Side-chain swaps in an antibody against a Paenibacillus ubiquitin-like domain

The target was a ubiquitin-like domain-containing protein from an unclassified Paenibacillus, possibly just one domain of it: MQSAIITFIINSGQTETVQDLEISLGITLKQLLVLLQTAYLLPEQHQFKCEFSATGEEWNSLEDGEMLSNVIFGDGSLIRIILI

The starting antibody Fv, numbered sequentially along each chain, was: VH: DVQLQESGPSLVKPSQTLSLTCSVTGDVDENLTMSWIRKFPGNRLEYMGYVQKNLLIFYNPSLKSRISITRDTSKNQYYLDLNSVTTEDTATYYCANLELAYWGQGTLVTVSA VL: DIVLTQSPATLSVTPGNSVSLSCRASQSVGNNLHWYQQKSHESPRLLIKYATQSVSGIPSRFSGSGSGTDFTLSINSVETEDFGMYFCQQSKSVNKTFGGGTKLEIK

This is the structural model for those sequences.
């Protein structure tokens, strides 16, 4: 199963954290969000707006059902998660 | 309760791969995240990384090119591989849960010619 | 990396007296600071989590205070079983780091 190192930008409106994590691309965004919550990187009872970017310059929406392998093809992509 | 125990060789030669196993017993949660930590001579502790279901992995950037942390999905075992070791990798190695609340007993690994 | 600086490096105390151990972070970690005891030939033992929270099975003479960058572990009426190393550890970053430790020894 293919994996990639992704830069996660997590924005709560008051703070922003930036962290690199290796993730499997054979999962959906919904599954990824659960993994991040279990790791204490996201709160469990919250709504999220998620976007992805290959370079950090252009951002596209990322929906819960999206398989990560459909939009991420290697190391260095970014996922931005905004708590709402 | 969960119990952790590290196992593997106590002596490894420079340039080889250090390979350790963490065995988990007790009330094992399928979502258990396993961390590896090492303690150098002189009491310096270093967090090495963690694995969650082989789906989400963190490696300490200082070790990224050399380290692999994995789980055997059919067993309650977690593995640490550290490639290309030098004498500076001599340390006591521990596995622990994500919160670092439960630790194994530790295993001393000496890297020497 | 978030650097944790512990002081003093060694603290000598007569059993029955109280002590305080310091941990200072290079940047704010909020309450994401935890305290451990490690005796010779043993694994680290979690004493205090999230700066101030008690841990089941830990004697009440151990308590923690502080937030942000300055943290203190207090031990009221030190007992002979308390001698050993004490470490702070931050979990604000996914790259967790530990302090250099304070050795608590008999005076």
């Amino acid at each position: 199963m293919q994996s990639a190192i992704i830069t996660f930008i997590i924005n709560s409106g008051q703070t922003e954290t930036v962290q690199d994590l290796e993730i499997s691309l054979g999962i959906t965004l919904k599954q990824l969000l659960v993994l991040l919550q279990t790791a204490y990187l996201l709160p469990e009872q919250h709504q999220f707006k998620c976007e992805f970017s290959a370079t950090g310059e252009e951002w596209n929406s990322l929906e819960d059902g999206e398989m990560l392998s459909n939009v991420i093809f290697g190391d260095g992509s970014l996922i931005r998660i905004i708590l709402i | 309760d969960v119990q952790l125990q590290e196992s593997g060789p106590s002596l490894v030669k420079p340039s080889q791969t250090l390979s350790l196993t963490c065995s988990v017993t007790g009330d094992v949660d399928e979502n258990l995240t396993m961390s590896w930590i090492r303690k150098f001579p002189g009491n310096r502790l270093e967090y090495m990384g963690y694995v969650q279901k082989n789906l989400l992995i963190f490696y300490n950037p200082s070790l990224k090119s050399r380290i692999s942390i994995t789980r055997d999905t059919s067993k309650n075992q977690y593995y640490l591989d550290l490639n290309s070791v030098t004498t500076e990798d001599t340390a006591t190695y521990y596995c622990a849960n994500l919160e670092l609340a439960y630790w194994g007993q530790g295993t001393l690994v000496t890297v020497s010619a | 990396d978030i650097v944790l600086t512990q002081s003093p490096a060694t603290l000598s105390v007569t059993p029955g007296n109280s002590v305080s151990l310091s941990c200072r972070a290079s940047q704010s970690v909020g309450n994401n600071l935890h305290w451990y005891q490690q005796k010779s030939h043993e694994s680290p033992r979690l004493l205090i989590k999230y700066a101030t929270q008690s841990v089941s099975g830990i004697p009440s003479r151990f308590s923690g205070s502080g937030s942000g960058t300055d943290f203190t572990l207090s031990i009221n009426s030190v007992e002979t079983e308390d001698f050993g190393m004490y470490f702070c550890q931050q979990s604000k970053s996914v790259n967790k780091t530990f302090g250099g430790g304070t050795k608590l020894e008999i005076k």

All structures and outcomes here were predicted by computation, and none was tested experimentally.

Trial 1 swapped heavy-chain Leu56 to Phe, Phe58 to Arg and Leu98 to Tyr. The predicted grip was far looser than that of the starting design, which remained the incumbent. In CDR-H2, Leu56 had packed against target Leu21, Leu35 and Leu36, and Phe58 against Leu21, while Leu98 in CDR-H3 met target Ala39 and Tyr40. The variant had no reliable pose. Added bulk or a charge on this greasy surface could have been responsible.

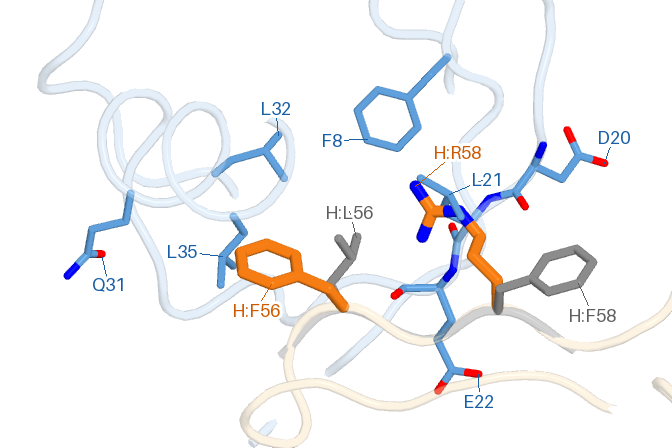
Heavy-chain Leu56 to Phe and Phe58 to Arg, overlaid on the earlier pose near target Leu21 and Leu35, with old side chains gray, new ones orange and target residues blue. These views use one predicted model apiece and draw its polar contacts as dashes; the description keeps to bonds found in a majority of the models.

Trial 2 swapped heavy-chain Tyr50 to Pro and Lys53 to Arg, and light-chain Val94 to Phe. The predicted consequence for complex formation was a large loss. Tyr50 had only grazed the target and Lys53 had made no lasting contact, but Val94 in CDR-L3 had packed on target Gln19 and hydrogen-bonded to it through the backbone. No dependable pose emerged. Proline may have distorted CDR-H2, or phenylalanine may have crowded Gln19.

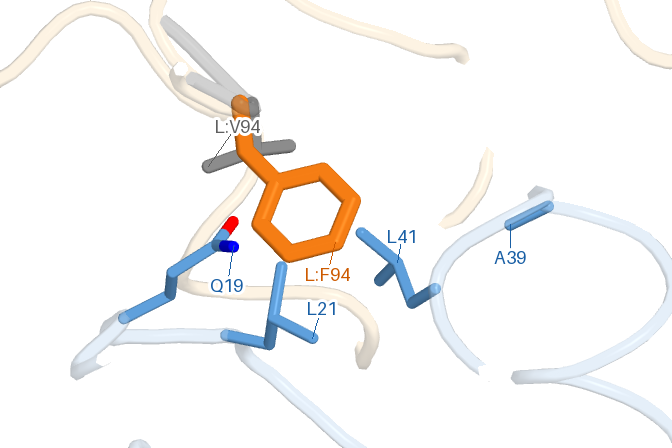
Light-chain Val94 to Phe, overlaid on the earlier pose near target Gln19, Leu21 and Leu41.

Trial 3 swapped heavy-chain Gln52 to Leu, Lys53 to Leu and Glu99 to Lys. Predicted affinity rose, and the variant became the incumbent. Leu52 kept glutamine's packing on target Leu35 and Thr38, and Leu53 now brushed Leu35. Lys99 still lay against target Tyr40, without glutamate's hydrogen bond. Elsewhere, heavy-chain Leu56 gained target Ile23 and light-chain Val94 gained target Leu41. More hydrocarbon beside the target's helix plausibly helped, though no swap could be credited alone.

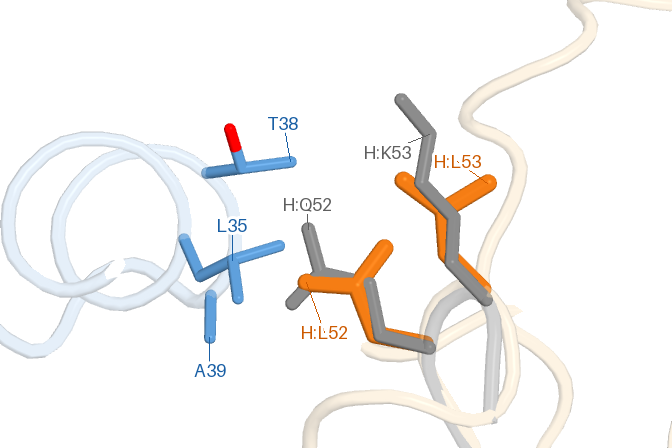
Heavy-chain Gln52 to Leu and Lys53 to Leu, with target Leu35, Thr38 and Ala39.

Trial 4 swapped heavy-chain Lys99 to Val. The modelled grip was much looser than the incumbent's. Lysine had packed on target Tyr40, whereas the valine variant could not be placed with confidence. Lysine and the original glutamate both have flexible stems that can lie along an aromatic ring, and valine may have been too short or stiff.

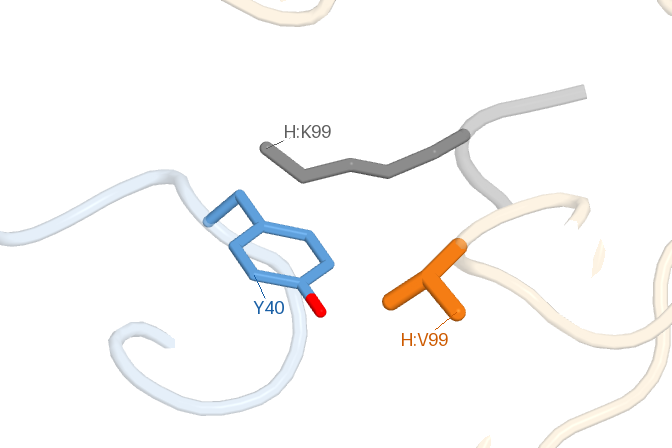
Heavy-chain Lys99 to Val, with target Tyr40.

Trial 5 swapped heavy-chain Lys99 to Ile. Complex formation was predicted to suffer badly. The packing on target Tyr40 again gave way to an uncertain pose, so an extra carbon was no remedy. Isoleucine and valine both branch next to the backbone, suggesting that shape mattered more here than greasiness.

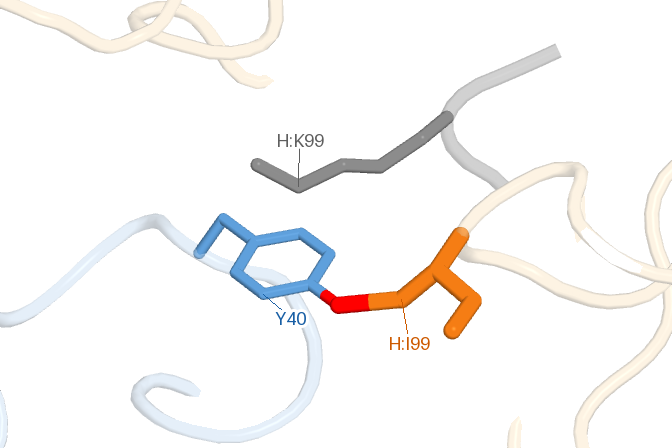
Heavy-chain Lys99 to Ile, with target Tyr40.

Trial 6 swapped light-chain Ser91 to Asp. Computed affinity went up, making this the new incumbent. Neither side chain at this CDR-L3 position touched the target consistently, and light-chain Val94 actually lost a contact with target Leu21. The contacts did not explain the gain.

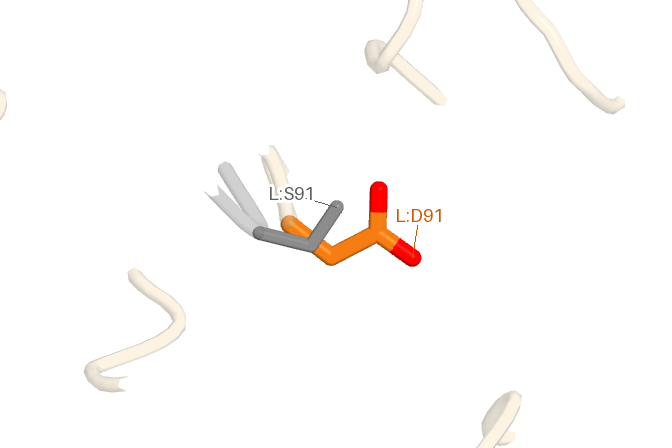
Light-chain Ser91 to Asp, with no target residue near enough to draw.

Trial 7 swapped heavy-chain Asn54 to Asp, Leu56 to Phe and Lys99 to Arg. The predicted grip loosened greatly, and no trustworthy pose remained. Asn54 had merely skimmed target Ser24, and Lys99 had rested on Tyr40, while Leu56 had sat among target Leu21, Ile23, Leu35 and Leu36. Phe56 had also appeared in trial 1, hinting that a ring was too bulky there, but other swaps accompanied it both times.

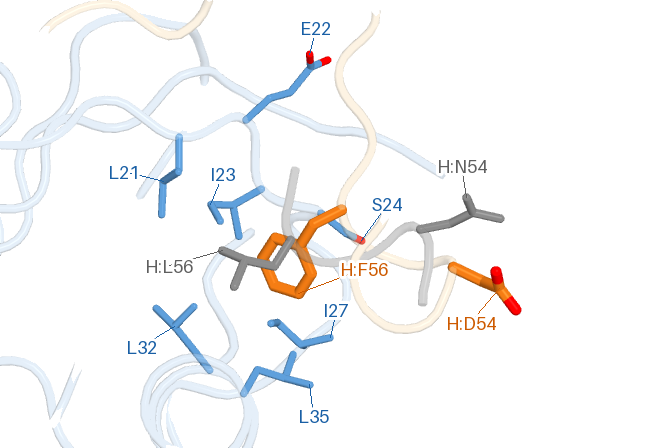
Heavy-chain Leu56 to Phe and Asn54 to Asp, with target Leu21, Ile23, Ser24 and Leu35.

Trial 8 swapped heavy-chain Phe58 to Leu. The modelled effect on complex formation was a large loss. Leucine still packed on target Leu21, but heavy-chain Leu56 lost its own contact there, and light-chain Val94 lost its backbone hydrogen bond to target Gln19. In this setting, the broad ring seemed to help hold its neighbors against the target.

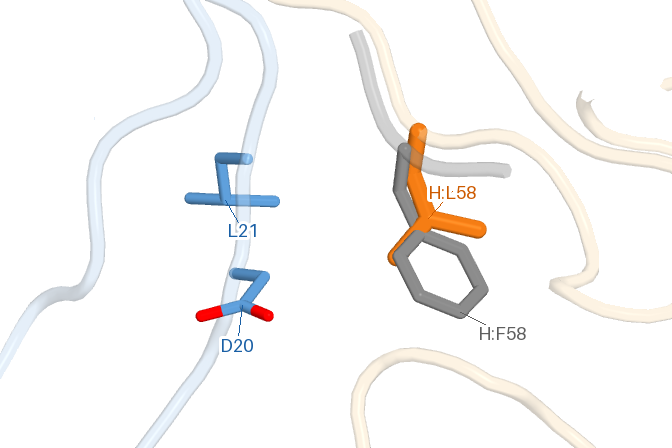
Heavy-chain Phe58 to Leu, with target Asp20 and Leu21.

Trial 9 swapped heavy-chain Leu56 to Ile. Predicted affinity dropped steeply. Isoleucine touched target Leu21, Ile23, Leu35 and Leu36 just as leucine had, so the contacts alone offered no explanation. The two are isomers, and moving the branch toward the backbone may have spoiled a close fit.

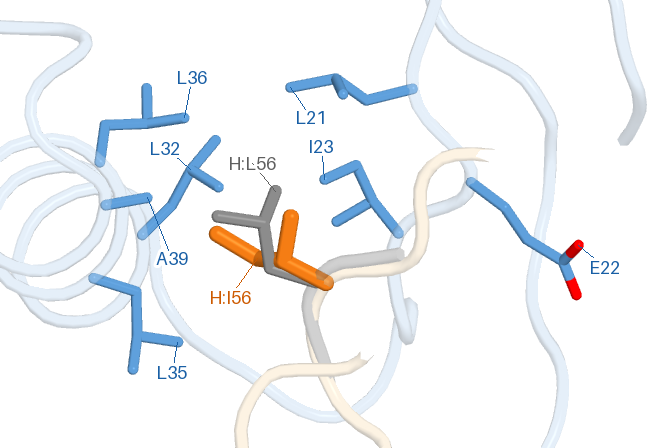
Heavy-chain Leu56 to Ile, with target Leu21, Ile23, Leu35 and Leu36.

Trial 10 swapped heavy-chain Leu55 to Gly, Leu56 to Thr and Lys99 to Trp. The expected grip was far weaker, with no credible pose. Leu55 had packed on target Ser24, Ile27 and Leu35 and formed a backbone-to-backbone hydrogen bond with Ser24. Glycine removed that side chain and added flexibility, threonine brought a hydroxyl to Leu56's nonpolar site, and tryptophan added bulk where Lys99 had met target Tyr40. Any of these might have sufficed.

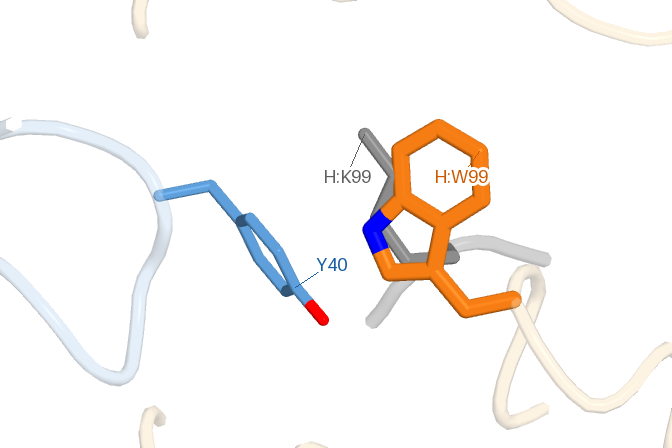
Heavy-chain Lys99 to Trp, overlaid on the earlier pose beside target Tyr40.

Trial 11 swapped heavy-chain Phe58 to Leu, and light-chain Ser93 to Asn and Val94 to Pro. The predicted consequence for complex formation was little or no difference, and the incumbent stayed. Leu58 reached target Gln19 as well as Leu21, and heavy-chain Tyr50 gained packing on target Ala39. Asn93 lost serine's faint touch on Gln19. Pro94 kept valine's packing on target Gln19 and Leu41 but lacked the hydrogen bond, consistent with proline having no backbone NH. Since Leu58 alone had been so costly, the light-chain swaps apparently compensated.

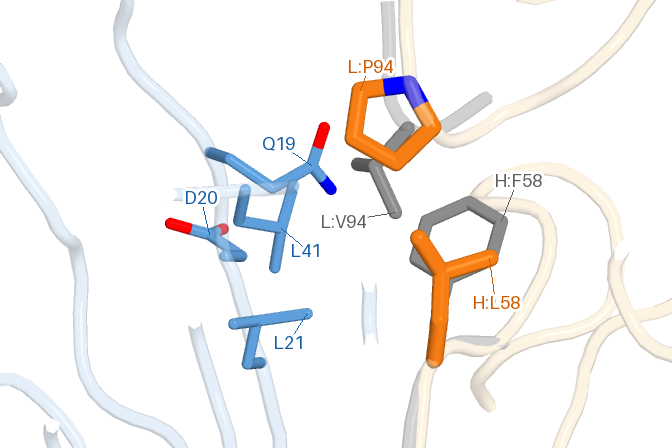
Light-chain Val94 to Pro and heavy-chain Phe58 to Leu, with target Gln19, Leu21 and Leu41.

Trial 12 swapped heavy-chain Leu52 to Lys and Lys99 to Asn, and light-chain Ser93 to Glu. Computed affinity fell sharply, and the pose became uncertain. Leu52 had covered target Leu35 and Thr38, Lys99 had lain on Tyr40, and Ser93 had only grazed Gln19. A charge beside Leu35 or a shorter reach toward Tyr40 was a plausible cause.

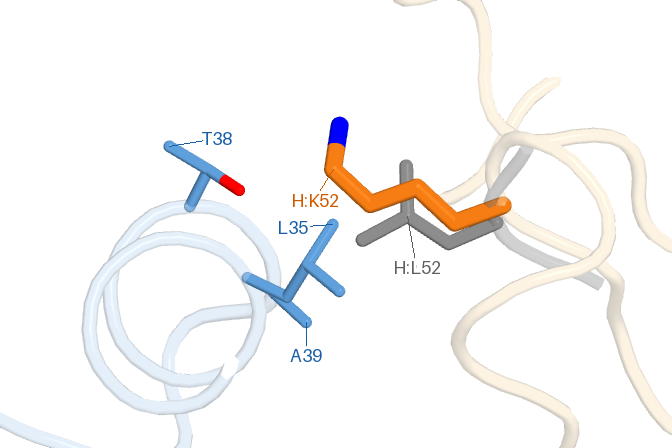
Heavy-chain Leu52 to Lys, with target Leu35, Thr38 and Ala39.

Trial 13 swapped heavy-chain Leu53 to Val, Asn54 to Thr and Phe58 to Leu. The modelled grip was much looser, without a convincing pose. Leu53 and Asn54 had made only glancing contact with target Leu35 and Ser24, respectively. Losing the Phe58 ring from target Leu21, without the light-chain swaps of trial 11, may have been enough.

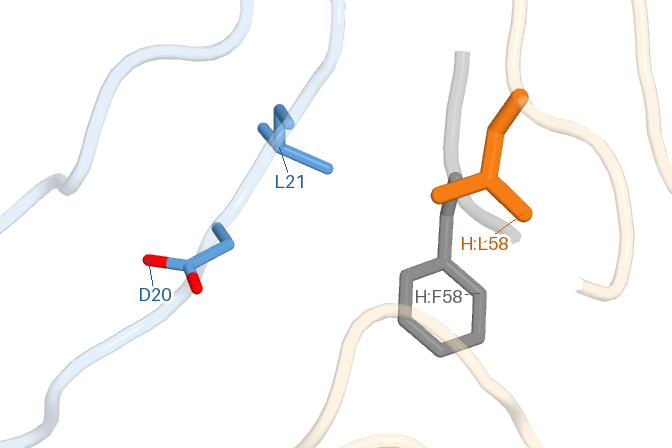
Heavy-chain Phe58 to Leu, with target Asp20 and Leu21.

Trial 14 swapped heavy-chain Leu52 to Glu. The predicted result for complex formation was a loss, though a milder one than in trial 13. Glutamate still packed on target Leu35 and replaced packing on Thr38 with a hydrogen bond, while light-chain Val94 lost target Leu41. The new bond probably did not repay the cost of drawing a charge out of water and against a nonpolar surface.

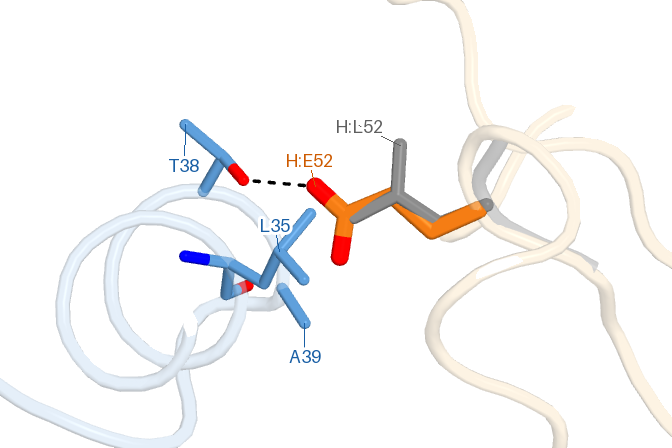
Heavy-chain Leu52 to Glu, with target Leu35, Thr38 and Ala39.

Trial 15 swapped heavy-chain Thr33 to Ile, and light-chain Ser54 to Leu and Ser93 to Glu. Predicted affinity increased, and the variant became the incumbent. Thr33 in CDR-H1 had made no stable contact, whereas isoleucine packed on target Thr38 and Ala39. Leu54 in CDR-L2 stayed off the target, and Glu93 skimmed target Gln19 as serine had. The added nonpolar cover on the helix was the likeliest explanation, although Ile33 was never tried alone.

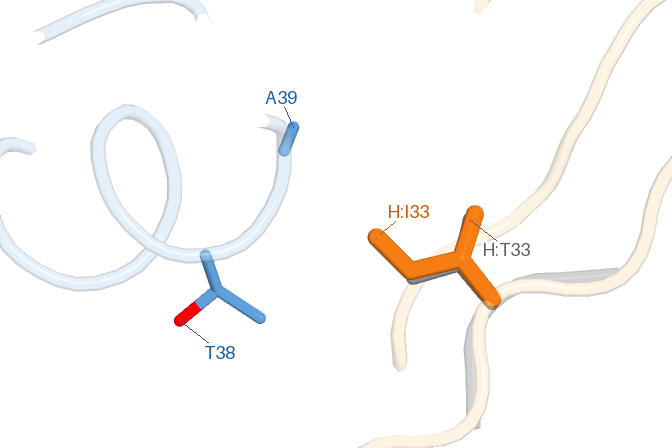
Heavy-chain Thr33 to Ile, with target Thr38 and Ala39.

Trial 16 swapped heavy-chain Leu52 to Val and Leu56 to Asn, and light-chain Glu93 to Tyr. The predicted grip was far looser, and no reliable pose was found. Glu93 had scarcely met target Gln19, so suspicion fell on the heavy chain. Valine shortened the side chain that had covered target Leu35 and Thr38, and asparagine put a polar amide where Leu56 had met target Leu21, Leu35 and Leu36.

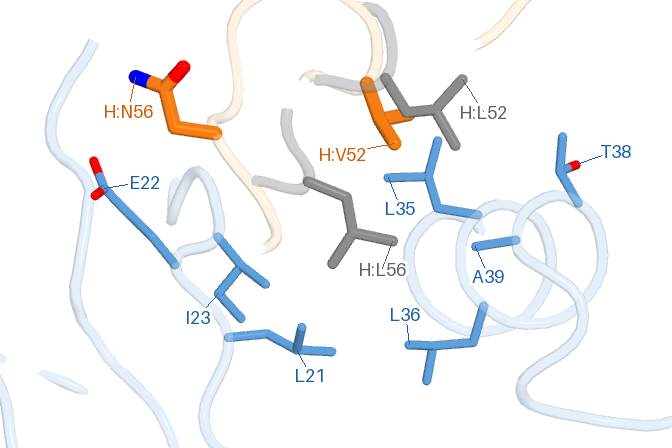
Heavy-chain Leu56 to Asn and Leu52 to Val, overlaid on the earlier pose near target Leu21, Leu35, Leu36 and Thr38.

The best design was therefore the one from trial 15, with a confidently modelled interface and far better predicted binding than the start. It carried heavy-chain Ile33, Leu52, Leu53 and Lys99, and light-chain Leu54, Asp91 and Glu93: VH: DVQLQESGPSLVKPSQTLSLTCSVTGDVDENLIMSWIRKFPGNRLEYMGYVLLNLLIFYNPSLKSRISITRDTSKNQYYLDLNSVTTEDTATYYCANLKLAYWGQGTLVTVSA VL: DIVLTQSPATLSVTPGNSVSLSCRASQSVGNNLHWYQQKSHESPRLLIKYATQLVSGIPSRFSGSGSGTDFTLSINSVETEDFGMYFCQQDKEVNKTFGGGTKLEIK

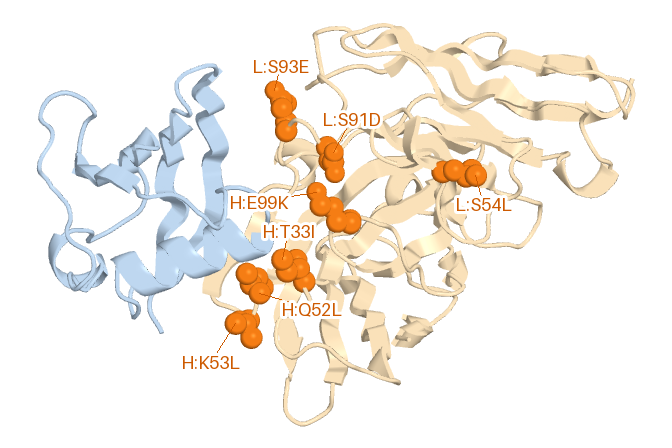
The whole final complex, with the target pale blue, the binder pale orange and side chains that differ from the start as orange spheres.

The predictions favored closely fitted nonpolar side chains on the patch formed by the target's strand residue Leu21 and helix residues Leu35, Leu36, Thr38 and Ala39. On the heavy chain, that meant leucine specifically at 56, phenylalanine at 58 unless CDR-L3 changed too, leucine at 52 and probably isoleucine at 33. Heavy-chain Leu55 and Ile57 stayed throughout the incumbents, pairing backbone to backbone with target Ser24 and Glu22. Target Tyr40 was served by heavy-chain Leu98 and a long, flexible side chain at 99, and target Gln19 by a compact residue at light-chain 94. Light-chain Asp91 was favored without any steady contact.

The predictions argued against valine or isoleucine at heavy-chain 99, isoleucine at 56 and a negative charge at 52, even one that made a hydrogen bond. Aromatic or polar residues at heavy-chain 56 also looked unfavorable, though they were seen only alongside other swaps.